The starting design is a 71-residue minibinder that lies against the strands of its target, a eukaryotic Sm domain-containing protein. All structures and binding effects here are computed, not measured, and may be mistaken.

Target sequence: MASEEESAVKEPLDLIRLSLDERIYVKLRSDRELRGKLHAYDQHLNMILGDVEEIVTTVEIDDETYEEIVRTTRRTVPFLFVRGDGVILVSPPLRTA

Starting binder sequence: SLDDEYSPEPHRYKLIFKNGTILNTIYQGGYFYFDDEDYEDFYEDEDYGIPKKTMKKFIKSNKSILKLEEQ

Folding the sequences together gives this model.
Amino acid sequence: MASEEESAVKEPLDLIRLSLDERIYVKLRSDRELRGKLHAYDQHLNMILGDVEEIVTTVEIDDETYEEIVRTTRRTVPFLFVRGDGVILVSPPLRTA
Amino acid sequence: SLDDEYSPEPHRYKLIFKNGTILNTIYQGGYFYFDDEDYEDFYEDEDYGIPKKTMKKFIKSNKSILKLEEQ
């Protein structure tokens, strides 16, 4: 796993290639955030993730106050296909402390 | 076969990975859907089907995938 070429990332796809079989973070356009194991990807950022934690943010309007109500939903899914045209950001595996 | 542009009848396919992972899918109407009970609520969300051409290109681009096998 640890090699000199692994640490010499030059392009975004190189970073993703090195993350194969590792847990990654993906931010999507639809107010969704994903953490999951990268099983497969392509040059368009289409991906298959496993053991996925999904965080979905929705906004509703209160009929009486006209204020925005922000709701966050967390769920786990065993496998998820991610369309590359919806991806904003892909981060390599990180340990948050 | 994946040669049909449309498939009104459902056809079961297994996406098989070299590491032994197997994902069950259903191909219908030009799209692949994951056939997993835990995905039912997710599939009711927006654009969850995988277009046929996207799946074919995806498989060709990923050496971690062994094959897509029709049941």
């Amino acid at each position: 796993m640890a090699s000199e070429e692994e640490s010499a990332v030059k392009e975004p796809l190189d970073l993703i290639r090195l993350s194969l079989d590792e847990r990654i973070y993906v931010k999507l356009r639809s107010d969704r955030e994903l953490r999951g194991k990268l099983h497969a990807y392509d040059q368009h950022l289409n991906m298959i993730l496993g053991d996925v934690e999904e965080i979905v943010t929705t906004v509703e309007i209160d009929d009486e106050t006209y204020e925005e109500i922000v709701r966050t939903t967390r769920r786990t899914v065993p496998f998820l296909f991610v369309r590359g045209d919806g991806v904003i950001l892909v981060s390599p595996p990180l340990r948050t402390a | 076969s994946l040669d049909d542009e449309y498939s009104p009848e459902p056809h079961r396919y297994k996406l098989i990975f070299k590491n032994g992972t197997i994902l069950n899918t259903i191909y219908q109407g030009g799209y692949f859907y994951f056939d997993d009970e835990d995905y039912e609520d997710f599939y009711e969300d927006e654009d969850y089907g995988i277009p046929k051409k996207t799946m074919k290109k995806f498989i060709k681009s990923n050496k971690s995938i062994l094959k897509l096998e029709e049941q």

Two binder phenylalanines sit at the heart of the interface. Phe34, on the third strand, rests on target Phe79, Leu80 and Phe81, while Phe58, on the helix, covers target Ala40, Tyr41, Asp42, Asn46, Met47, Ile48 and Phe81. Binder Thr21 and Leu23 also lean on target Phe79, binder Phe17 meets target His39, and the loops add both polar and nonpolar contacts. Each step makes one substitution in the working design, the best binder so far.

The Thr54→Arg variant is predicted to bind more weakly than the starting design. Thr54, on the binder helix, only grazes target Asn46 and Phe81, and with arginine the complex cannot be placed reliably. A long, charged side chain may fit poorly here, but there are no dependable new contacts to confirm that.

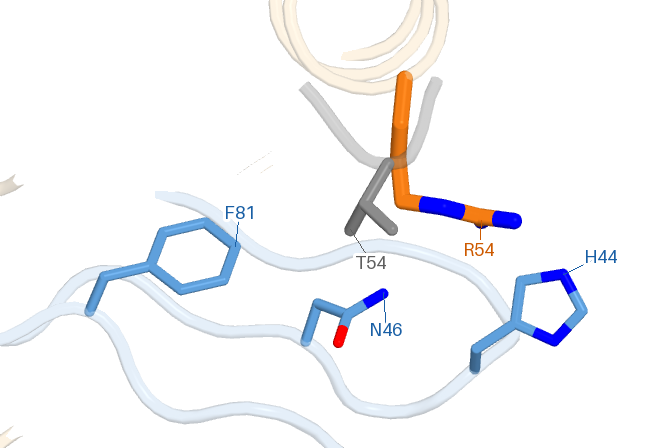
Thr54→Arg, with the old side chain in gray, the new one in orange, and target His44, Asn46 and Phe81 in blue. Throughout, dashed lines are the polar contacts of just the one model drawn; some don't hold up in repeat predictions, and the text doesn't count them.

The predicted effect of Asn62→Leu on binding is strongly negative. Binder Asn62, in a loop after the helix, rests on target Ala40 and hydrogen-bonds to the backbone of target Tyr41. Leucine is similar in size, but its side chain cannot make that bond, which may be why the variant finds no convincing position on the target.

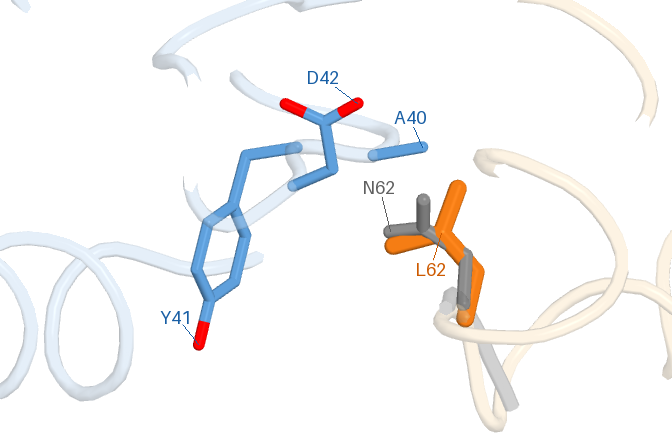
Asn62→Leu laid onto the earlier pose, beside target Ala40, Tyr41 and Asp42.

Per the model, binding after Phe42→Glu moves neither up nor down. Binder loop residue Phe42 only brushes target Arg75, and glutamate makes no lasting contact. Binder Tyr39 also slips off target Val77, apparently at little cost. Phe42 stays.

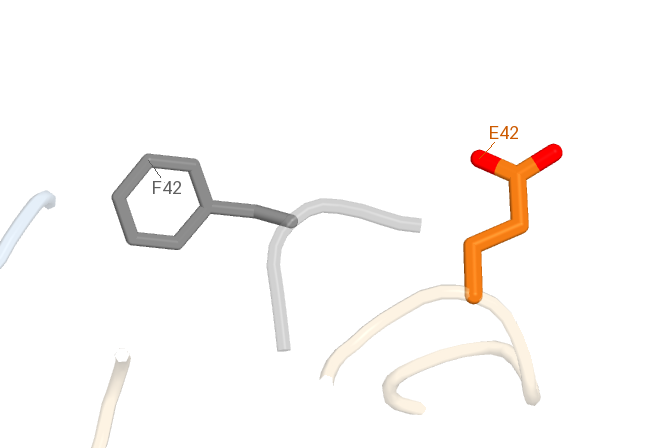
Phe42→Glu, with the old binder laid onto the new pose and no target residue near enough to draw.

The prediction for Tyr39→His reads: binding likely on par with the working design. In its binder loop, Tyr39 lies against target Val77 and Pro78 and hydrogen-bonds to the Phe79 backbone, whereas histidine only skims Val77 and Phe79. New contacts may compensate, since binder Thr21 meets target His39 and binder Phe42 meets target Val77. The substitution is not kept.

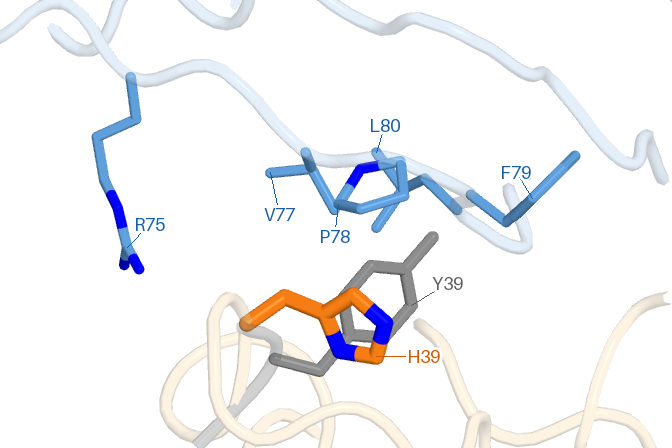
Tyr39→His near target Arg75, Val77, Pro78, Phe79 and Leu80.

Thr54→His: as modelled, probably a worse binder. The threonine's glancing contact with target Asn46 and Phe81 gives way to an uncertain pose. Histidine and arginine are both larger than threonine, suggesting limited room at this helix position.

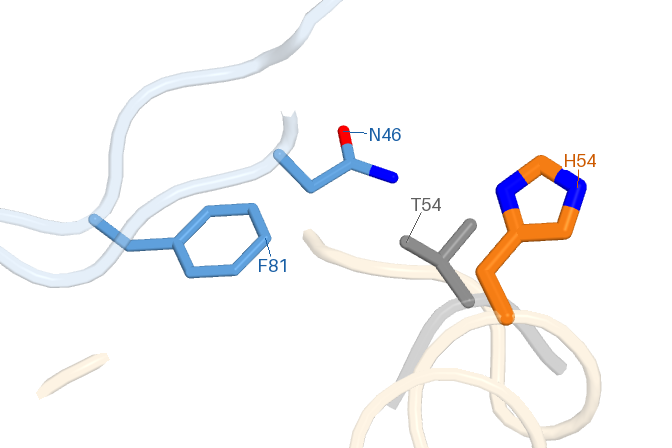
Thr54→His beside target Asn46 and Phe81.

The Asn62→Ile variant is expected to bind more weakly than the working design. Like leucine, isoleucine has no side-chain group to bond with the backbone of target Tyr41. That loss is a plausible cause, although the modelled complex is too uncertain to inspect.

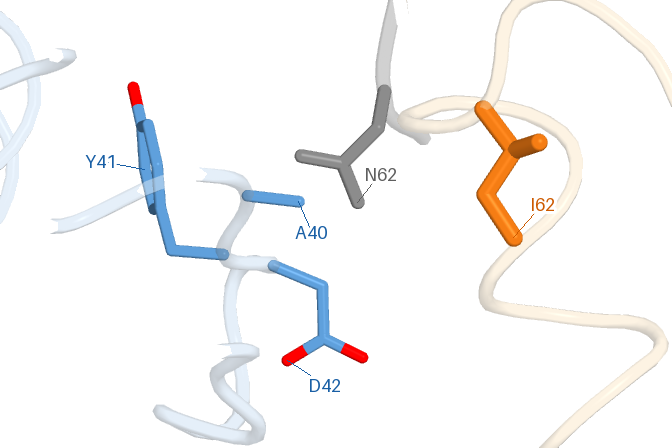
Asn62→Ile laid onto the earlier pose, with target Ala40, Tyr41 and Asp42.

The computed effect of Asp45→Gly on binding is negative. Binder Asp45 forms a salt bridge from its loop to target Arg75, and the variant has no well-defined placement. Glycine both removes the charge and makes the backbone more flexible, and either could be responsible.

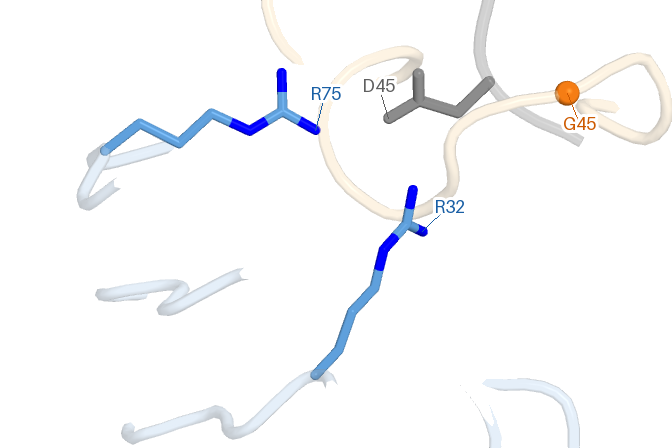
Asp45→Gly laid onto the earlier pose, near target Arg32 and Arg75.

After Ile50→Leu, modelled binding moves upward. Isoleucine in this binder loop contacts target Phe81, and leucine, which branches farther from the backbone, reaches target Asn46 too. Binder Thr25 now meets target Phe81, binder Asp47 meets target Leu28, and the backbone of binder Glu46 hydrogen-bonds to target Arg83. These gains seem to outweigh two losses: binder Phe58 leaves target Phe81, and binder Ser64 loses its bond to the target His39 backbone. Leu50 enters the working design.

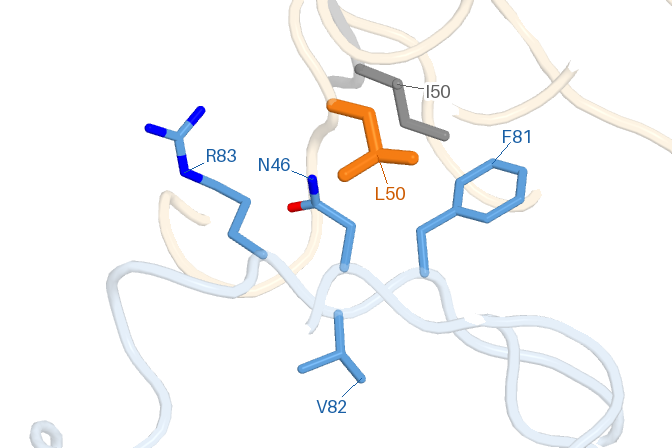
Ile50→Leu among target Asn46, Phe81, Val82 and Arg83.

The prediction for Asn62→Val reads: binder likely far looser than the working design. Asparagine's contacts with target Ala40 and Tyr41 give way to an unreliable pose. Even a smaller hydrocarbon side chain fares badly, which points to the missing hydrogen bond more than to crowding.

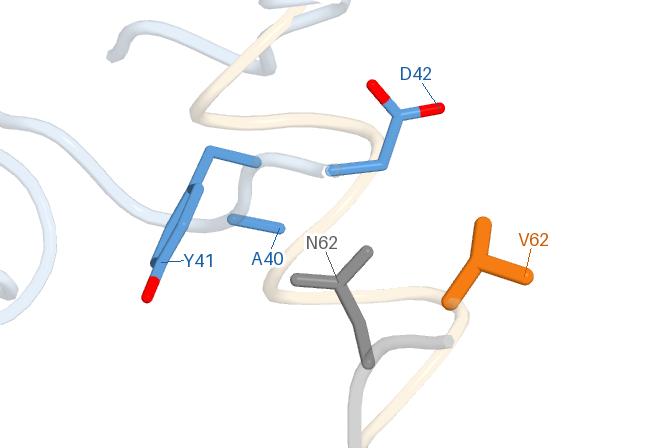
Asn62→Val laid onto the earlier pose, next to target Ala40, Tyr41 and Asp42.

Asp36→Asn: as modelled, probably a better binder. Aspartate, in the loop after the binder's third strand, has no stable partner on the target. Asparagine settles against target Pro78 and hydrogen-bonds to the Phe79 backbone, plausibly because an amide can donate a hydrogen bond where a carboxylate cannot. Binder Tyr48 also gains a bond to target Arg32, while binder Asp41 loses a salt bridge to target Arg75 and binder Glu46 its bond to target Arg83. Asn36 is carried forward.

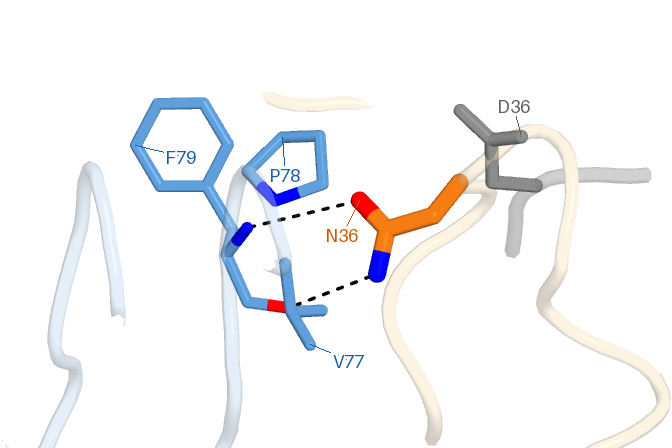
Asp36→Asn beside target Val77, Pro78 and Phe79.

The Phe34→Leu variant is predicted to bind about as well as the working design. Leucine on this binder strand retains target Phe79, Leu80 and Phe81 but gives up target Ile48, which binder Leu23 picks up. Binder Asn36 reaches target Val77, and binder Asp41 regains its salt bridge. Hydrophobic bulk seems sufficient here without a ring, but with no gain, Phe34 stays.

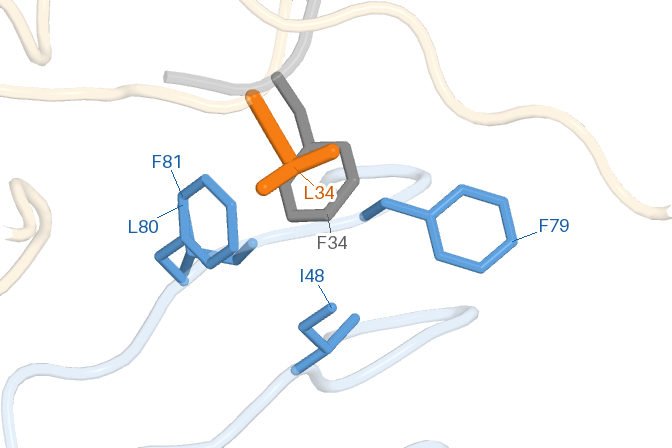
Phe34→Leu against target Ile48, Phe79, Leu80 and Phe81.

The predicted effect of Asn62→Tyr on binding is negative. Tyrosine spreads over target Leu20, Ala40 and Tyr41 and bonds to the backbone of target His39 instead of Tyr41, while binder Phe58 loses target Met47. The broader contact apparently does not replace asparagine's particular hydrogen bond.

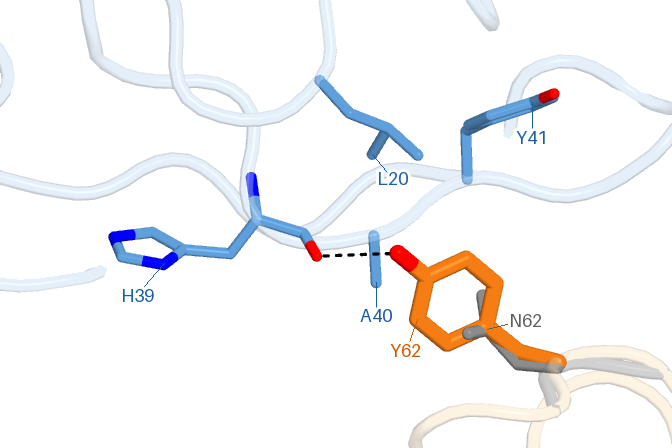
Asn62→Tyr with target Leu20, His39, Ala40 and Tyr41.

Per the model, binding after Phe58→Asp moves sharply downward. The ring on the binder helix covers target Ala40, Tyr41, Asp42, Asn46, Met47 and Ile48. Aspartate holds none of them, and the binder adopts a different pose. A short, charged side chain is probably unable to fill this patch and costly to bury there.

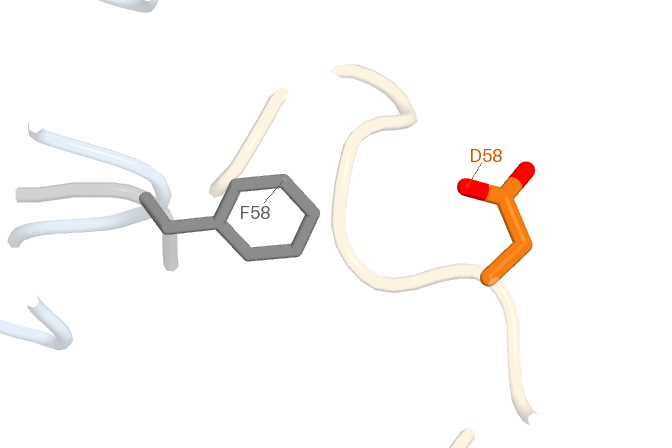
Phe58→Asp, with the old binder laid onto the new pose and no target residue within drawing range.

The prediction for Tyr48→Asp reads: binder likely much looser than the working design. From its binder loop, Tyr48 lies against target Arg32, Leu34, Glu54 and Leu80 and hydrogen-bonds to Arg32 and Glu54. Aspartate offers only a salt bridge to Arg32, and binder Asp45 loses its own bridge to that residue. Binder Phe42 and Asp47 also come away from target Val77 and Leu28, respectively. Charge pairing seems a poor exchange for the ring.

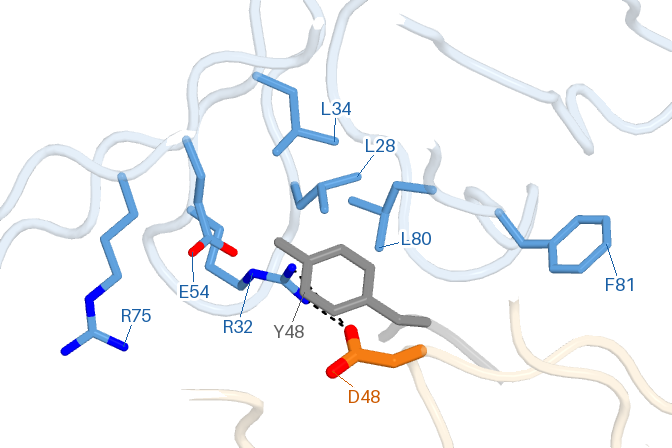
Tyr48→Asp amid target residues including Arg32, Leu34, Glu54 and Leu80.

Gly49→Thr: as modelled, probably a better binder. Glycine in this binder loop hardly reaches target Arg83, whereas threonine hydrogen-bonds to it through both backbone and side chain. The binder Glu46 backbone also regains Arg83, though binder Tyr48 loses its bond to target Arg32. The hydroxyl likely helps, and replacing glycine may steady the loop. Thr49 joins the working design.

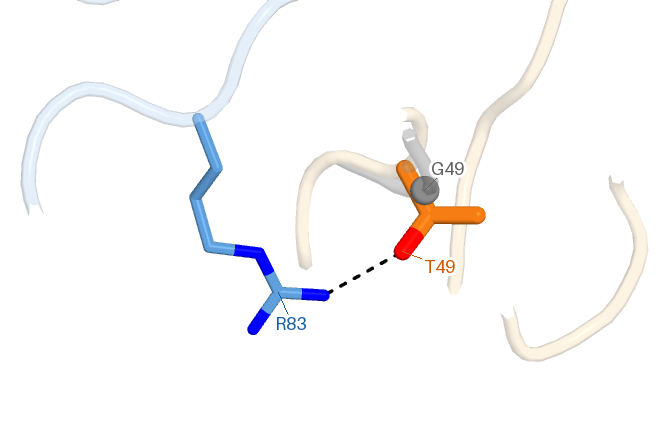
Gly49→Thr beside target Arg83.

The Tyr48→Met variant is expected to bind far more weakly than the working design. Methionine keeps target Leu80 but loses Arg32, Leu34 and Glu54, including the hydrogen bond to Glu54. Binder Asp47 loses its salt bridge to target Arg32, and a new contact between binder Phe32 and target Phe81 does not make up the difference. Together with the aspartate result, this suggests that neither charge nor hydrophobicity alone can stand in for tyrosine.

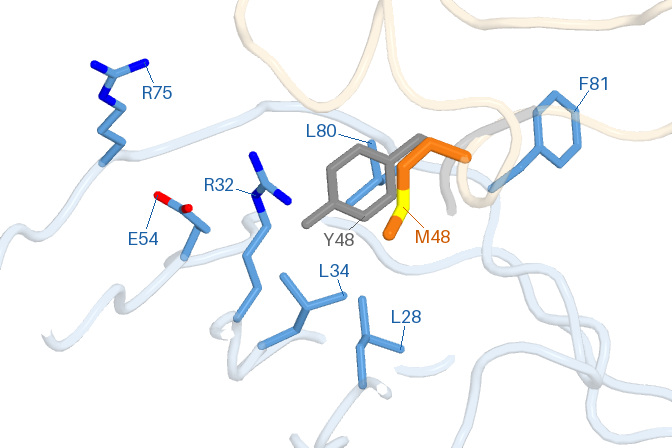
Tyr48→Met amid target residues including Arg32, Leu34, Glu54 and Leu80.

The computed effect of Thr49→His on binding is strongly negative. Histidine merely brushes target Arg83, so threonine's hydrogen bonds disappear, as does the one from binder Glu46. Binder Leu50 leaves target Asn46, although binder Tyr48 gains contact with target Leu28 and a bond to Arg32. The larger ring may prevent the loop from closing around Arg83.

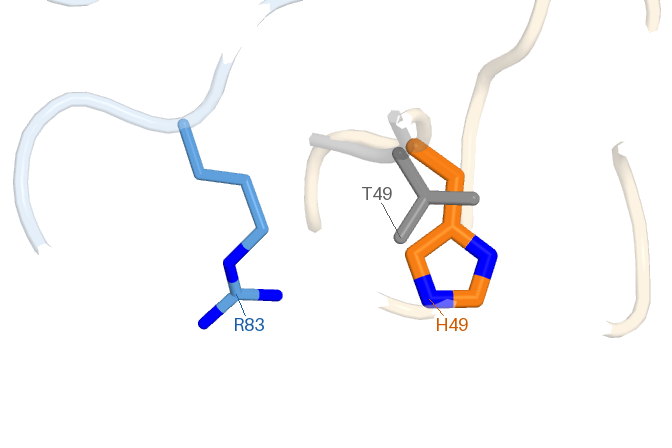
Thr49→His beside target Arg83.

After Asp47→Arg, modelled binding moves downward. Both residues in this binder loop touch target Leu28 and pair backbone to backbone with target Arg83. Aspartate also hydrogen-bonds to target Ser30 and forms a salt bridge with Arg32, whereas arginine puts a positive charge against Arg32, a likely source of repulsion. Other contacts shift both ways: binder Asp41 regains target Arg75, for example, while binder Asn36 and Tyr48 stop resting on target Pro78 and Arg32. Asp47 stays.

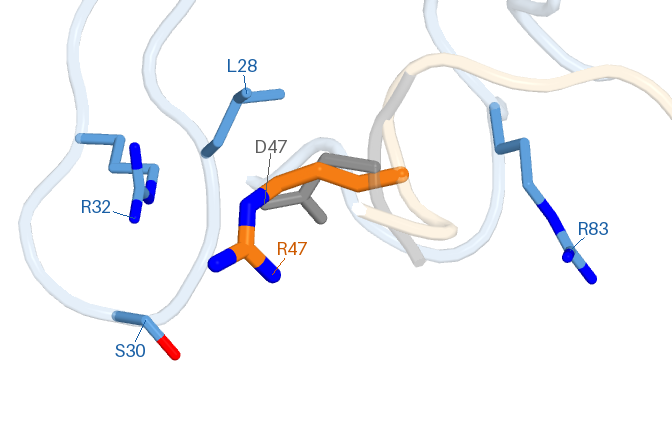
Asp47→Arg with target Leu28, Ser30, Arg32 and Arg83.

The best design overall carries Asp36→Asn/Gly49→Thr/Ile50→Leu. It is predicted to bind far better than the start, and its interface is modelled with confidence.

Final binder sequence: SLDDEYSPEPHRYKLIFKNGTILNTIYQGGYFYFDNEDYEDFYEDEDYTLPKKTMKKFIKSNKSILKLEEQ

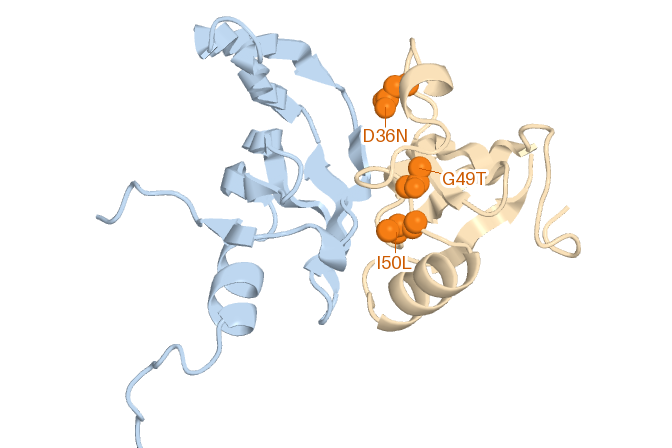
The final complex, with the target in pale blue, the binder in pale orange, and side chains that differ from the start as orange spheres.

The predictions favor a binder that covers the target's hydrophobic strand surface. Binder position 58 suits a large nonpolar ring, position 34 accepts phenylalanine or leucine over target Phe79 to Phe81, and position 50 prefers leucine to isoleucine. At binder position 48, tyrosine supplies both a ring against target Leu34 and Leu80 and a hydrogen bond to target Glu54.

Around these, the predictions favor compact polar side chains: asparagines at binder positions 36 and 62 for the backbones of target Phe79 and Tyr41, threonine at 49 for target Arg83, and aspartates at 45 and 47 near target Arg32. Binder positions 39 and 42 each tolerate the one substitution tried. The predictions disfavor bulky side chains at 49 or 54, hydrophobic or aromatic ones at 62, loss of the ring at 48 or 58, glycine at 45, and a positive charge facing target Arg32.